An arginine on a loop of the target, a short-chain dehydrogenase/reductase (SDR) from Actinomycetes, was the most distinctive residue of this site, lying within reach of both CDR1 and CDR3 of a 117-residue nanobody. All structures and binding outcomes described here were computed, and none has experimental backing.

Target sequence: MLFSPRPSLSWIKPVLDTEASDLADALALNVIAAAAAVRAVLPEMRRHRRGSLLFTTGGAAVEPHRDRAASAIAYAAESAYVRMLHDALADQGVHAAQVTVVGPLGPGARHEPDAVAQQLWRLHTERDQSLVVLR

Starting nanobody sequence: QVQLVESGGGLVQSGDSLRLSCTASGRIIDTNDLGWYRQAPGKRRELVADINFDGETAYADSVKGRFTISRDNTKDTVYLQMNSLKPEDTAVYYCNAWVDDSNSHYWGKGTQVTVSS

Computed backbone of the complex, before any changes:
């Protein structure tokens, strides 16, 4: 499973201007939807004792900014969730891992899409890390 | 809505300097990564330099030591100082703003830089 949702630009607000509804929407996208997807796929992975749960997060997961509060909060919660999944599933043949991409992703950008895809594939095959930060 | 306007391009001789400016509208210049890309004829657009919201910079190897990116959030402006220009630096230079939350790229219209030998 690869979970890589696209947040809304409407959530770009300073922490002092962030409304409860902004937080609710960001958490719904990055945490609640992630948990729903895991709940849907995990029973089969556990029965077969194999699978991968891969998550992408943006730079706010490791470098929060006060002017981008909703994403930073949602990514921190998502990262905690992935760590708990990793630890809980480690002896069940299911690998949970996160790739945090710090900086622009796109053709010709700091992070090429193919390079990010190769890191996700490596986590799927080598199963050696729960977190990779691409700087 | 985000708008980016480049200025400062032109025709110069090898070894000359140019300073590109990009003025942004909206709340984008001080909270997001800003960058300069270039596209030479027949080539794909490539990163030249970027600067993140903390002021950390990165450069393409071909320009490292010659080009400097900087930002002035009081003027909503990002700069590219280009020293020791070479004919190989000839390209259209684009200002880029990147919104991390959505991985959204915003582009200016570009400014032509031509370096004659």
């Amino acid at each position: 499973m690869l979970f890589s949702p696209r947040p809304s630009l409407s959530w770009i607000k300073p922490v002092l201007d962030t409304e409860a509804s902004d937080l609710a929407d960001a958490l719904a996208l990055n945490v609640i939807a992630a948990a729903a997807a895991v709940r849907a796929v995990l029973p089969e992975m556990r029965r077969h004792r194999r699978g991968s749960l891969l998550f992408t997060t943006g730079g706010a997961a490791v470098e929060p900014h006060r002017d981008r509060a909703a994403s930073a909060i949602a990514y921190a919660a998502e990262s905690a969730y992935v760590r708990m999944l990793h630890d809980a599933l480690a002896d069940q043949g299911v690998h949970a891992a996160q790739v945090t991409v710090v900086g622009p992703l796109g053709p010709g950008a700091r992070h090429e899409p193919d390079a990010v895809a190769q890191q996700l594939w490596r986590l799927h095959t080598e199963r050696d890390q729960s977190l990779v930060v691409l700087r | 809505q985000v708008q980016l306007v480049e200025s400062g391009g032109g025709l110069v001789q090898s070894g000359d300097s140019l300073r590109l400016s990009c003025t942004a509208s909206g709340r984008i210049i001080d909270t997001n990564d800003l960058g300069w890309y270039r596209q030479a004829p027949g080539k794909r657009r490539e990163l030249v330099a970027d600067i993140n919201f903390d002021g950390e910079t990165a450069y393409a190897d071909s320009v490292k030591g010659r080009f400097t990116i900087s930002r002035d959030n009081t003027k909503d402006t990002v700069y590219l100082q280009m020293n020791s220009l070479k004919p190989e630096d000839t390209a259209v230079y684009y200002c880029n703003a990147w919104v991390d939350d959505s991985n959204s790229h915003y582009w200016g219209k570009g400014t032509q830089v031509t370096v004659s030998s």

Numbering runs sequentially along each chain and follows no antibody scheme. In the starting model that arginine, target R68, formed a salt bridge with binder D101 and hydrogen bonds with binder T31 and N32. Binder W98, N103 and H105 lay along the target loop from G103 to L105, while binder D50 and R44 paired with target R110 and E112, respectively. Each step was made on the template, meaning the best design up to that point.

The first step combined D100L and D101Y in CDR3, and the variant was predicted to bind less strongly than the template. Binder D100 had hydrogen-bonded to the backbone of target G59. Binder D101, besides its salt bridge, had packed against target I12 and S71 and hydrogen-bonded to S71. The variant could not be placed reliably on the target. Trading two carboxylates for larger, uncharged side chains probably disrupted this polar network, though the cost could not be divided between them.

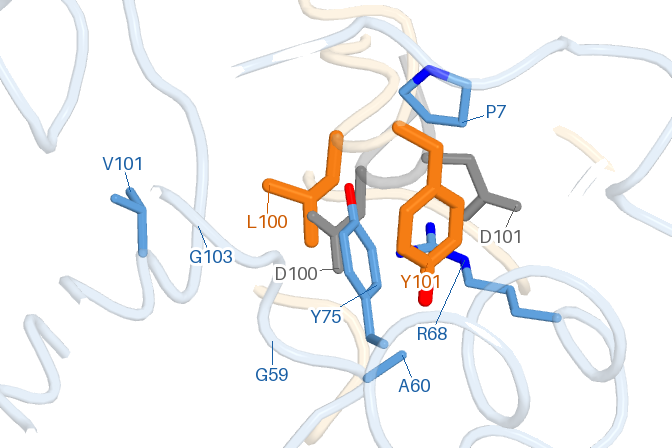
Binder D100L and D101Y near target G59, R68 and Y75, with old side chains in gray, new ones in orange and target residues in blue. Throughout, dashed lines are the polar contacts of just the one model drawn; only those that persist from model to model count as bonds in the text.

Next came D50R with D101N, and the predicted call was reduced binding. Binder D50 in CDR2 had paired with target R110, and binder D101 with target R68. No dependable pose emerged, but charge offered a likely explanation: one substitution would set an arginine against an arginine, and the other kept the shape of aspartate without its charge.

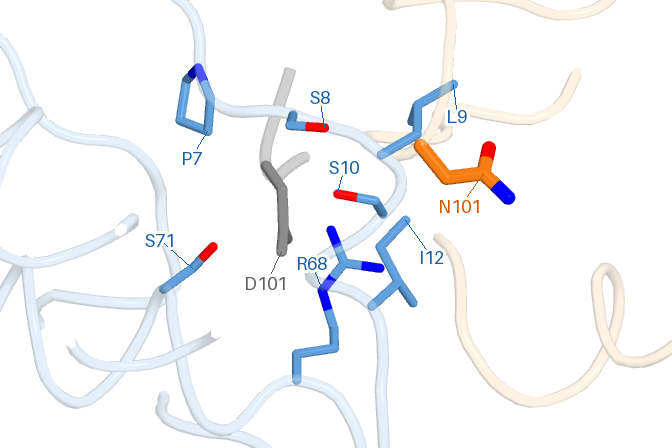
Binder D101N, laid onto the earlier design's pose, with target I12, R68 and S71.

The computed consequence of N52S with Y106F was weakened binding. Binder N52 in CDR2 had no lasting contact with the target, and binder Y106 in CDR3 only grazed target L9. The variant's placement was uncertain, and those sparse contacts did not explain the loss. The starting design remained the template.

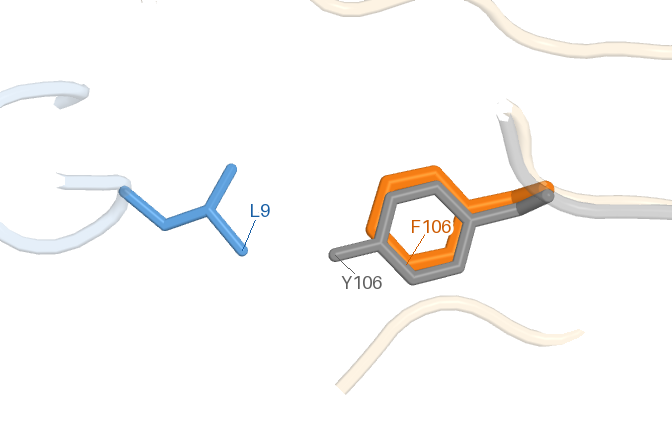
Binder Y106F beside target L9.

Against the template, the variant with I29F and A58V won on predicted affinity. In CDR2, binder A58 had scarcely reached target R110, whereas valine packed against it. Arginine offers a hydrocarbon stem and a flat face as well as a charge, so a slightly larger nonpolar neighbor plausibly suited it. Binder position 29 in CDR1 made no consistent contact with either side chain at this stage. The contacts therefore pointed to valine, although neither substitution was tried alone. Both were carried forward.

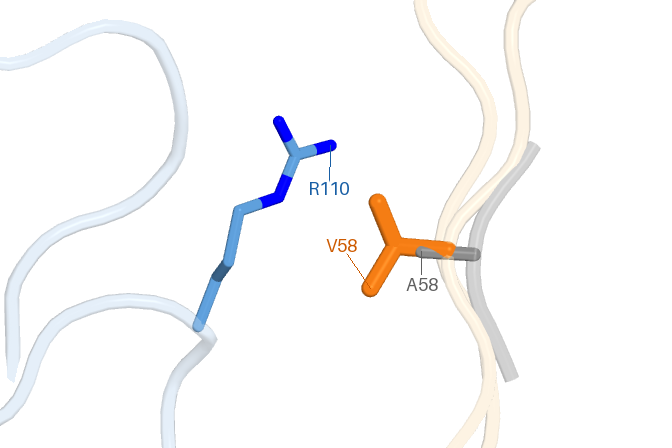
Binder A58V beside target R110.

With T31I and W98F, the nanobody was predicted to bind far less strongly than the template. Binder T31 in CDR1 had rested against target D67 and hydrogen-bonded through its backbone to target R68. Binder W98 in CDR3 had covered target G103 and P104. Glycine and proline make a good surface for a broad aromatic ring, and phenylalanine may have been too small to span it. With two substitutions and no trustworthy pose, that remained an inference.

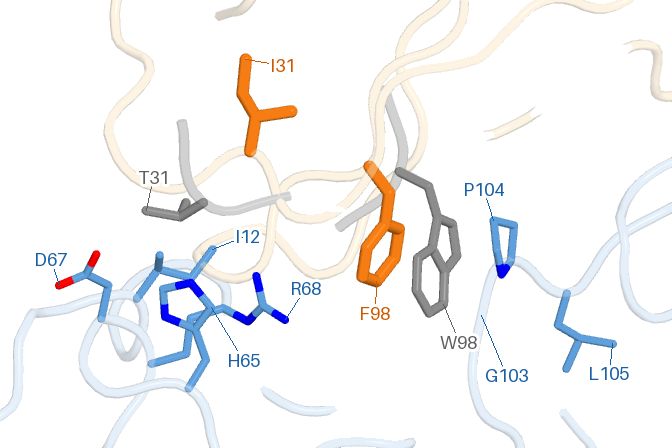
Binder T31I and W98F, laid onto the earlier design's pose, with target D67, R68, G103 and P104.

N103S was examined alone, and the prediction was reduced binding. Binder N103 in CDR3 had packed against target L105 and hydrogen-bonded to its backbone, and serine kept neither contact. Elsewhere, binder W98 gained a hydrogen bond to the backbone of target G103 and packing with target L105, binder D100 met target G58, and binder Y37 lost target G108. The gains evidently did not compensate. Serine was probably too short to reach the backbone as the amide had, and asparagine stayed.

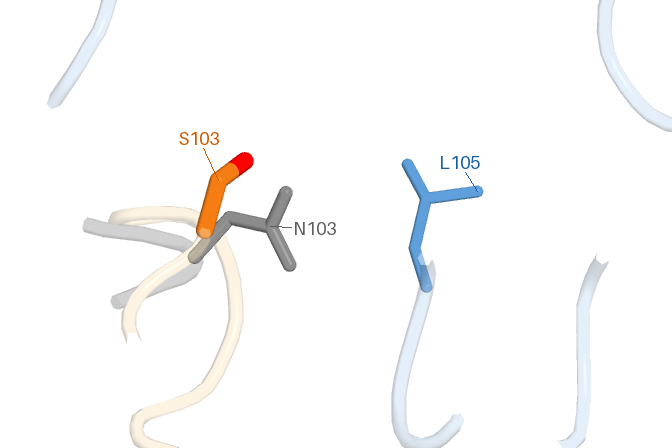
Binder N103S beside target L105.

The modelled consequence of D54Y was preserved binding. Binder D54 in CDR2 had no stable partner on the target, and tyrosine only brushed target P64 and H65. The ring presumably buried too little surface at this edge to matter, so the template was unchanged.

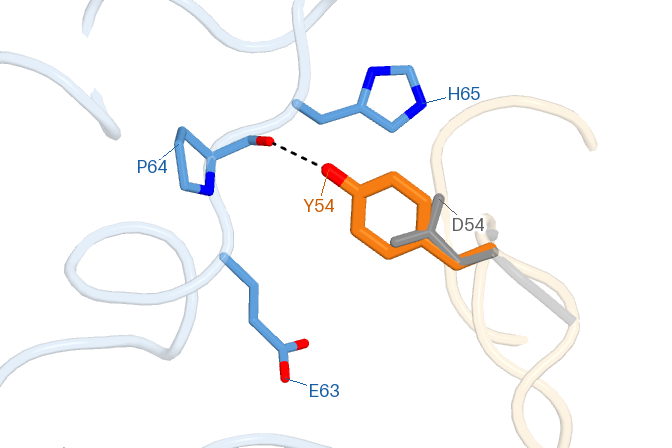
Binder D54Y near target E63, P64 and H65.

Against the template, the variant with W98L and S104Y lost heavily on predicted affinity. Both substitutions lay in CDR3, where binder W98 had lain over target G103 and P104 and binder S104 had lightly touched target R6. The model found no convincing arrangement for the complex. A second large loss involving the tryptophan suggested that its flat ring mattered, although a bulky tyrosine at binder position 104 could also have done harm.

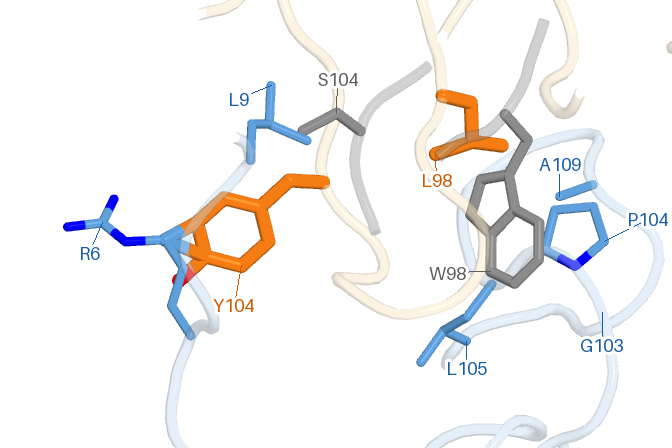
Binder W98L and S104Y with target R6, L9, G103 and P104.

The variant carrying R27K and V99A seemed, by computation, to bind far less strongly than the template. Binder R27 in CDR1 had made no regular contact, while binder V99 in CDR3 had packed against L9 on a target helix. The variant had no reliable pose. Alanine may have removed that hydrophobic contact or loosened CDR3, but an indirect effect of the lysine could not be excluded.

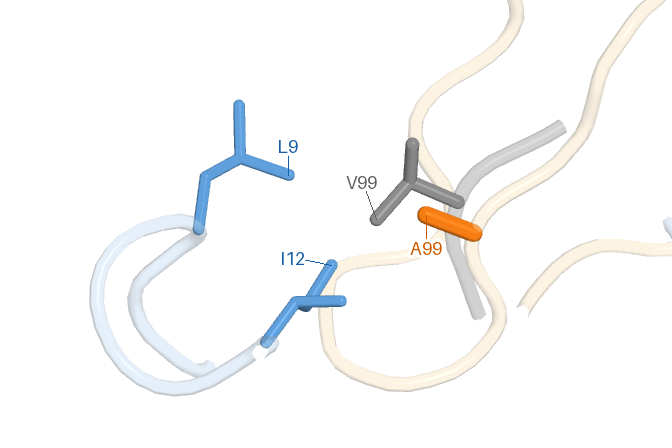
Binder V99A near target L9 and I12.

For T31L with D100Q, the predicted call was essentially no change in binding. Binder L31 kept the packing with target D67 and the hydrogen bond to target R68, which came from the binder's backbone and so did not require threonine. Binder Q100 gave up the hydrogen bond to target G59 and leaned on R68 instead, while binder D101 regained packing with target I12 that the template lacked. Gains and losses may have cancelled, and neither substitution was kept.

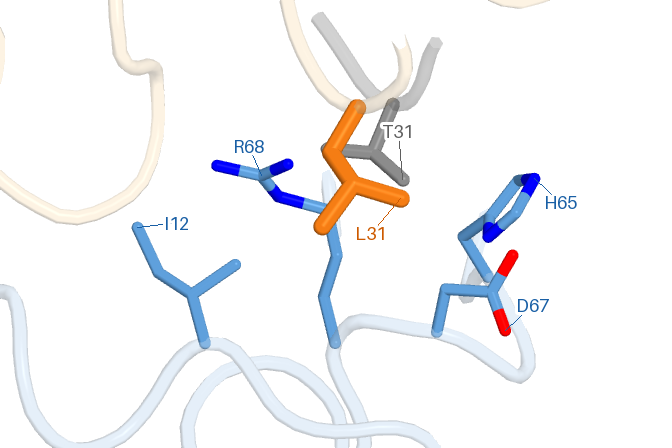
Binder T31L with target I12, H65, D67 and R68.

The expected consequence of D33N with D101M was greatly weakened binding. Binder D33 in CDR1 had only skimmed target G103, P104 and R110, whereas binder D101 had held the salt bridge to target R68 and the hydrogen bond to target S71. Methionine is poorly suited to either job, and the variant could not be positioned with confidence. Every variant lacking this acid had now fared worse, which implicated the charge, though each had carried a second substitution.

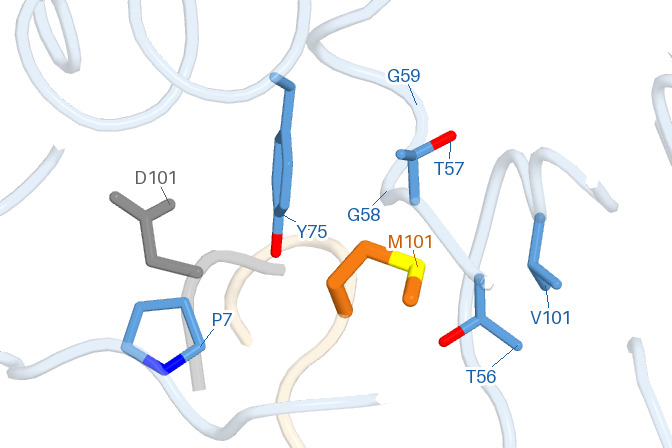
Binder D101M, laid onto the earlier design's pose, with target P7, G58, G59 and Y75.

Against the template, the D101E variant won on modelled affinity. Glutamate kept the salt bridge with target R68 and both the hydrogen bond and the packing with target S71, and it added packing against target P7 and I12. Binder D100 also gained contact with target G58, while binder Y37 lost target G108. The extra methylene apparently filled more of the pocket while leaving the carboxylate with its partners. This single substitution was carried into the template.

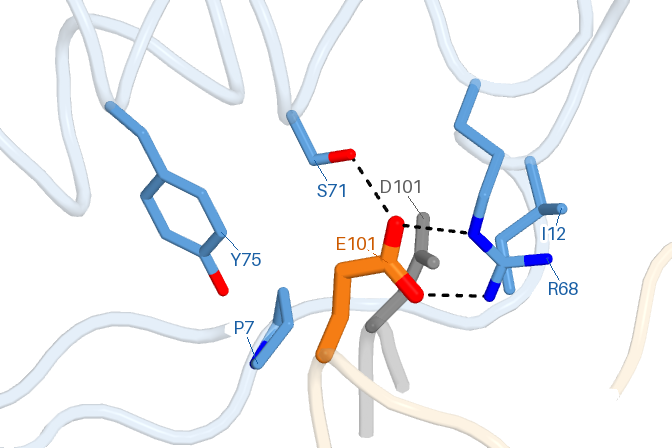
Binder D101E among target P7, I12, R68, S71 and Y75.

With W98L and H105M, the nanobody was expected to bind far less strongly than the template. Binder W98 had packed against target G103 and P104, and binder H105, also in CDR3, had hydrogen-bonded to the backbone of target L105. No credible pose was obtained. Both substitutions removed rings that faced the same target loop, so lost packing and a lost hydrogen bond may each have contributed.

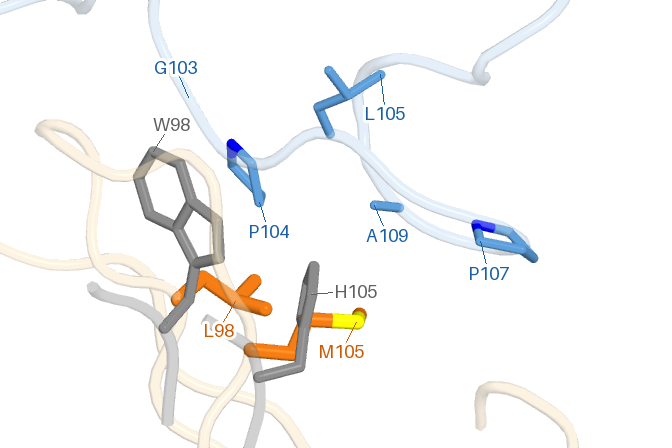
Binder W98L and H105M with target G103, P104, L105, P107 and A109.

T31I was then paired with S102T, and the predicted call was enhanced binding. In CDR3, binder S102 had rested against target R6, whereas threonine packed against target P7 and L9, nonpolar neighbors that would suit its added methyl group. Binder H105 also picked up packing with target P104. In CDR1, binder I31 lost the backbone hydrogen bond to target R68 and kept only a glancing contact. Threonine thus looked the likelier source of the gain, though it was not isolated. Both substitutions were kept, and the tolerance of isoleucine here suggested that W98F had driven the loss in their earlier pairing.

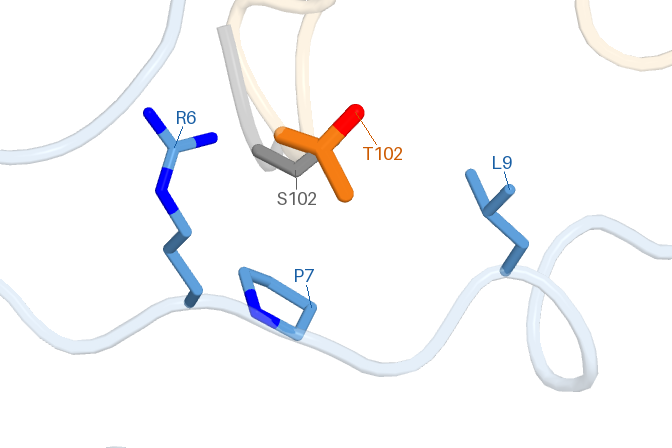
Binder S102T with target R6, P7 and L9.

The computed consequence of D33N with F53L was strengthened binding. Binder D33 in CDR1 had packed against target P104 in this template, while asparagine only grazed target P104 and R110. In CDR2, binder L53 packed against target H65 as phenylalanine had, and elsewhere binder D100 lost target G58. These contacts did not explain the improvement. Both substitutions were carried forward, and the result made D101M the more likely cause of the earlier loss involving D33N.

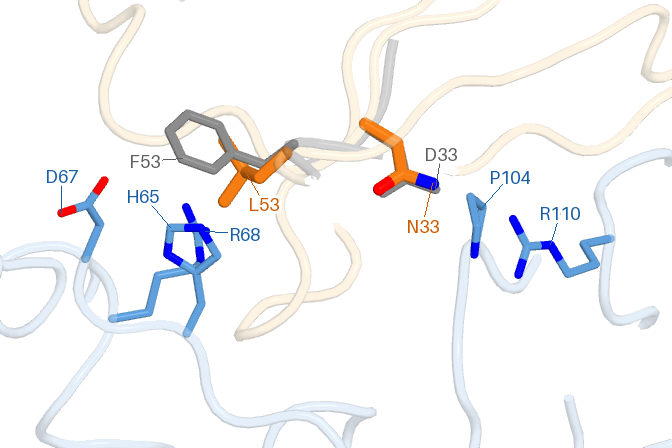
Binder F53L and D33N with target H65, D67, R68, P104 and R110.

That variant was the best design overall: QVQLVESGGGLVQSGDSLRLSCTASGRIFDINNLGWYRQAPGKRRELVADINLDGETVYADSVKGRFTISRDNTKDTVYLQMNSLKPEDTAVYYCNAWVDETNSHYWGKGTQVTVSS

It carried I29F, T31I, D33N, F53L, A58V, D101E and S102T, and was predicted to bind far better than the starting nanobody, with a confidently modelled interface. Binder F29, which had no consistent contact when introduced, now packed against target I12, K13, P14 and D67, so its contribution may have been larger than it first appeared. Binder D30 supplied a backbone hydrogen bond to target R68, and binder D54 and S104 hydrogen-bonded to target H65 and R6, respectively. Binder E56 sat close to the like-charged target E63, a possible liability that no step tested.

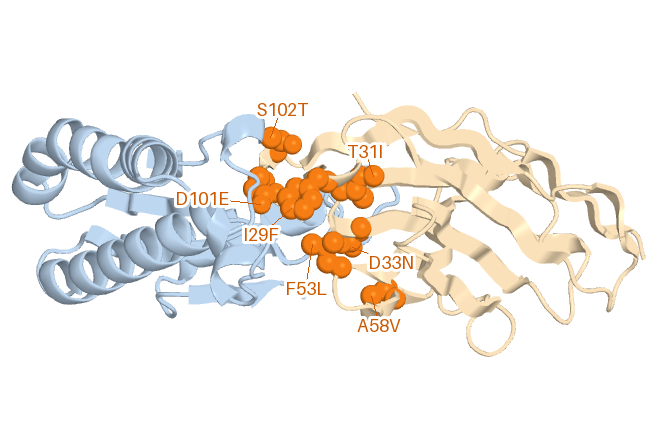
The whole final complex, with the target in pale blue, the binder in pale orange and the side chains that differ from the start as orange spheres.

For this target, the predictions favored an acid at binder position 101 to meet target R68 and S71, with glutamate preferred over aspartate. Along the target loop from G103 to L105, they favored binder W98 as a broad ring, with N103 and H105 reaching the backbone. The best design also retained the salt bridges from binder D50 and R44 to target R110 and E112, and the backbone pairing of binder L47 with target G108. Around those anchors, the favored designs offered nonpolar packing: binder V99 and T102 by target L9, binder V58 by target R110, and binder F29 by target I12 and P14, although the evidence for each came from paired substitutions. Binder positions 31, 53 and 54 accepted some variety, and position 100 accepted glutamine in one pairing. The predictions argued against shortening binder N103 and, with the same caution about pairs, against removing the charge at 101, reversing it at 50, or shrinking W98 or V99.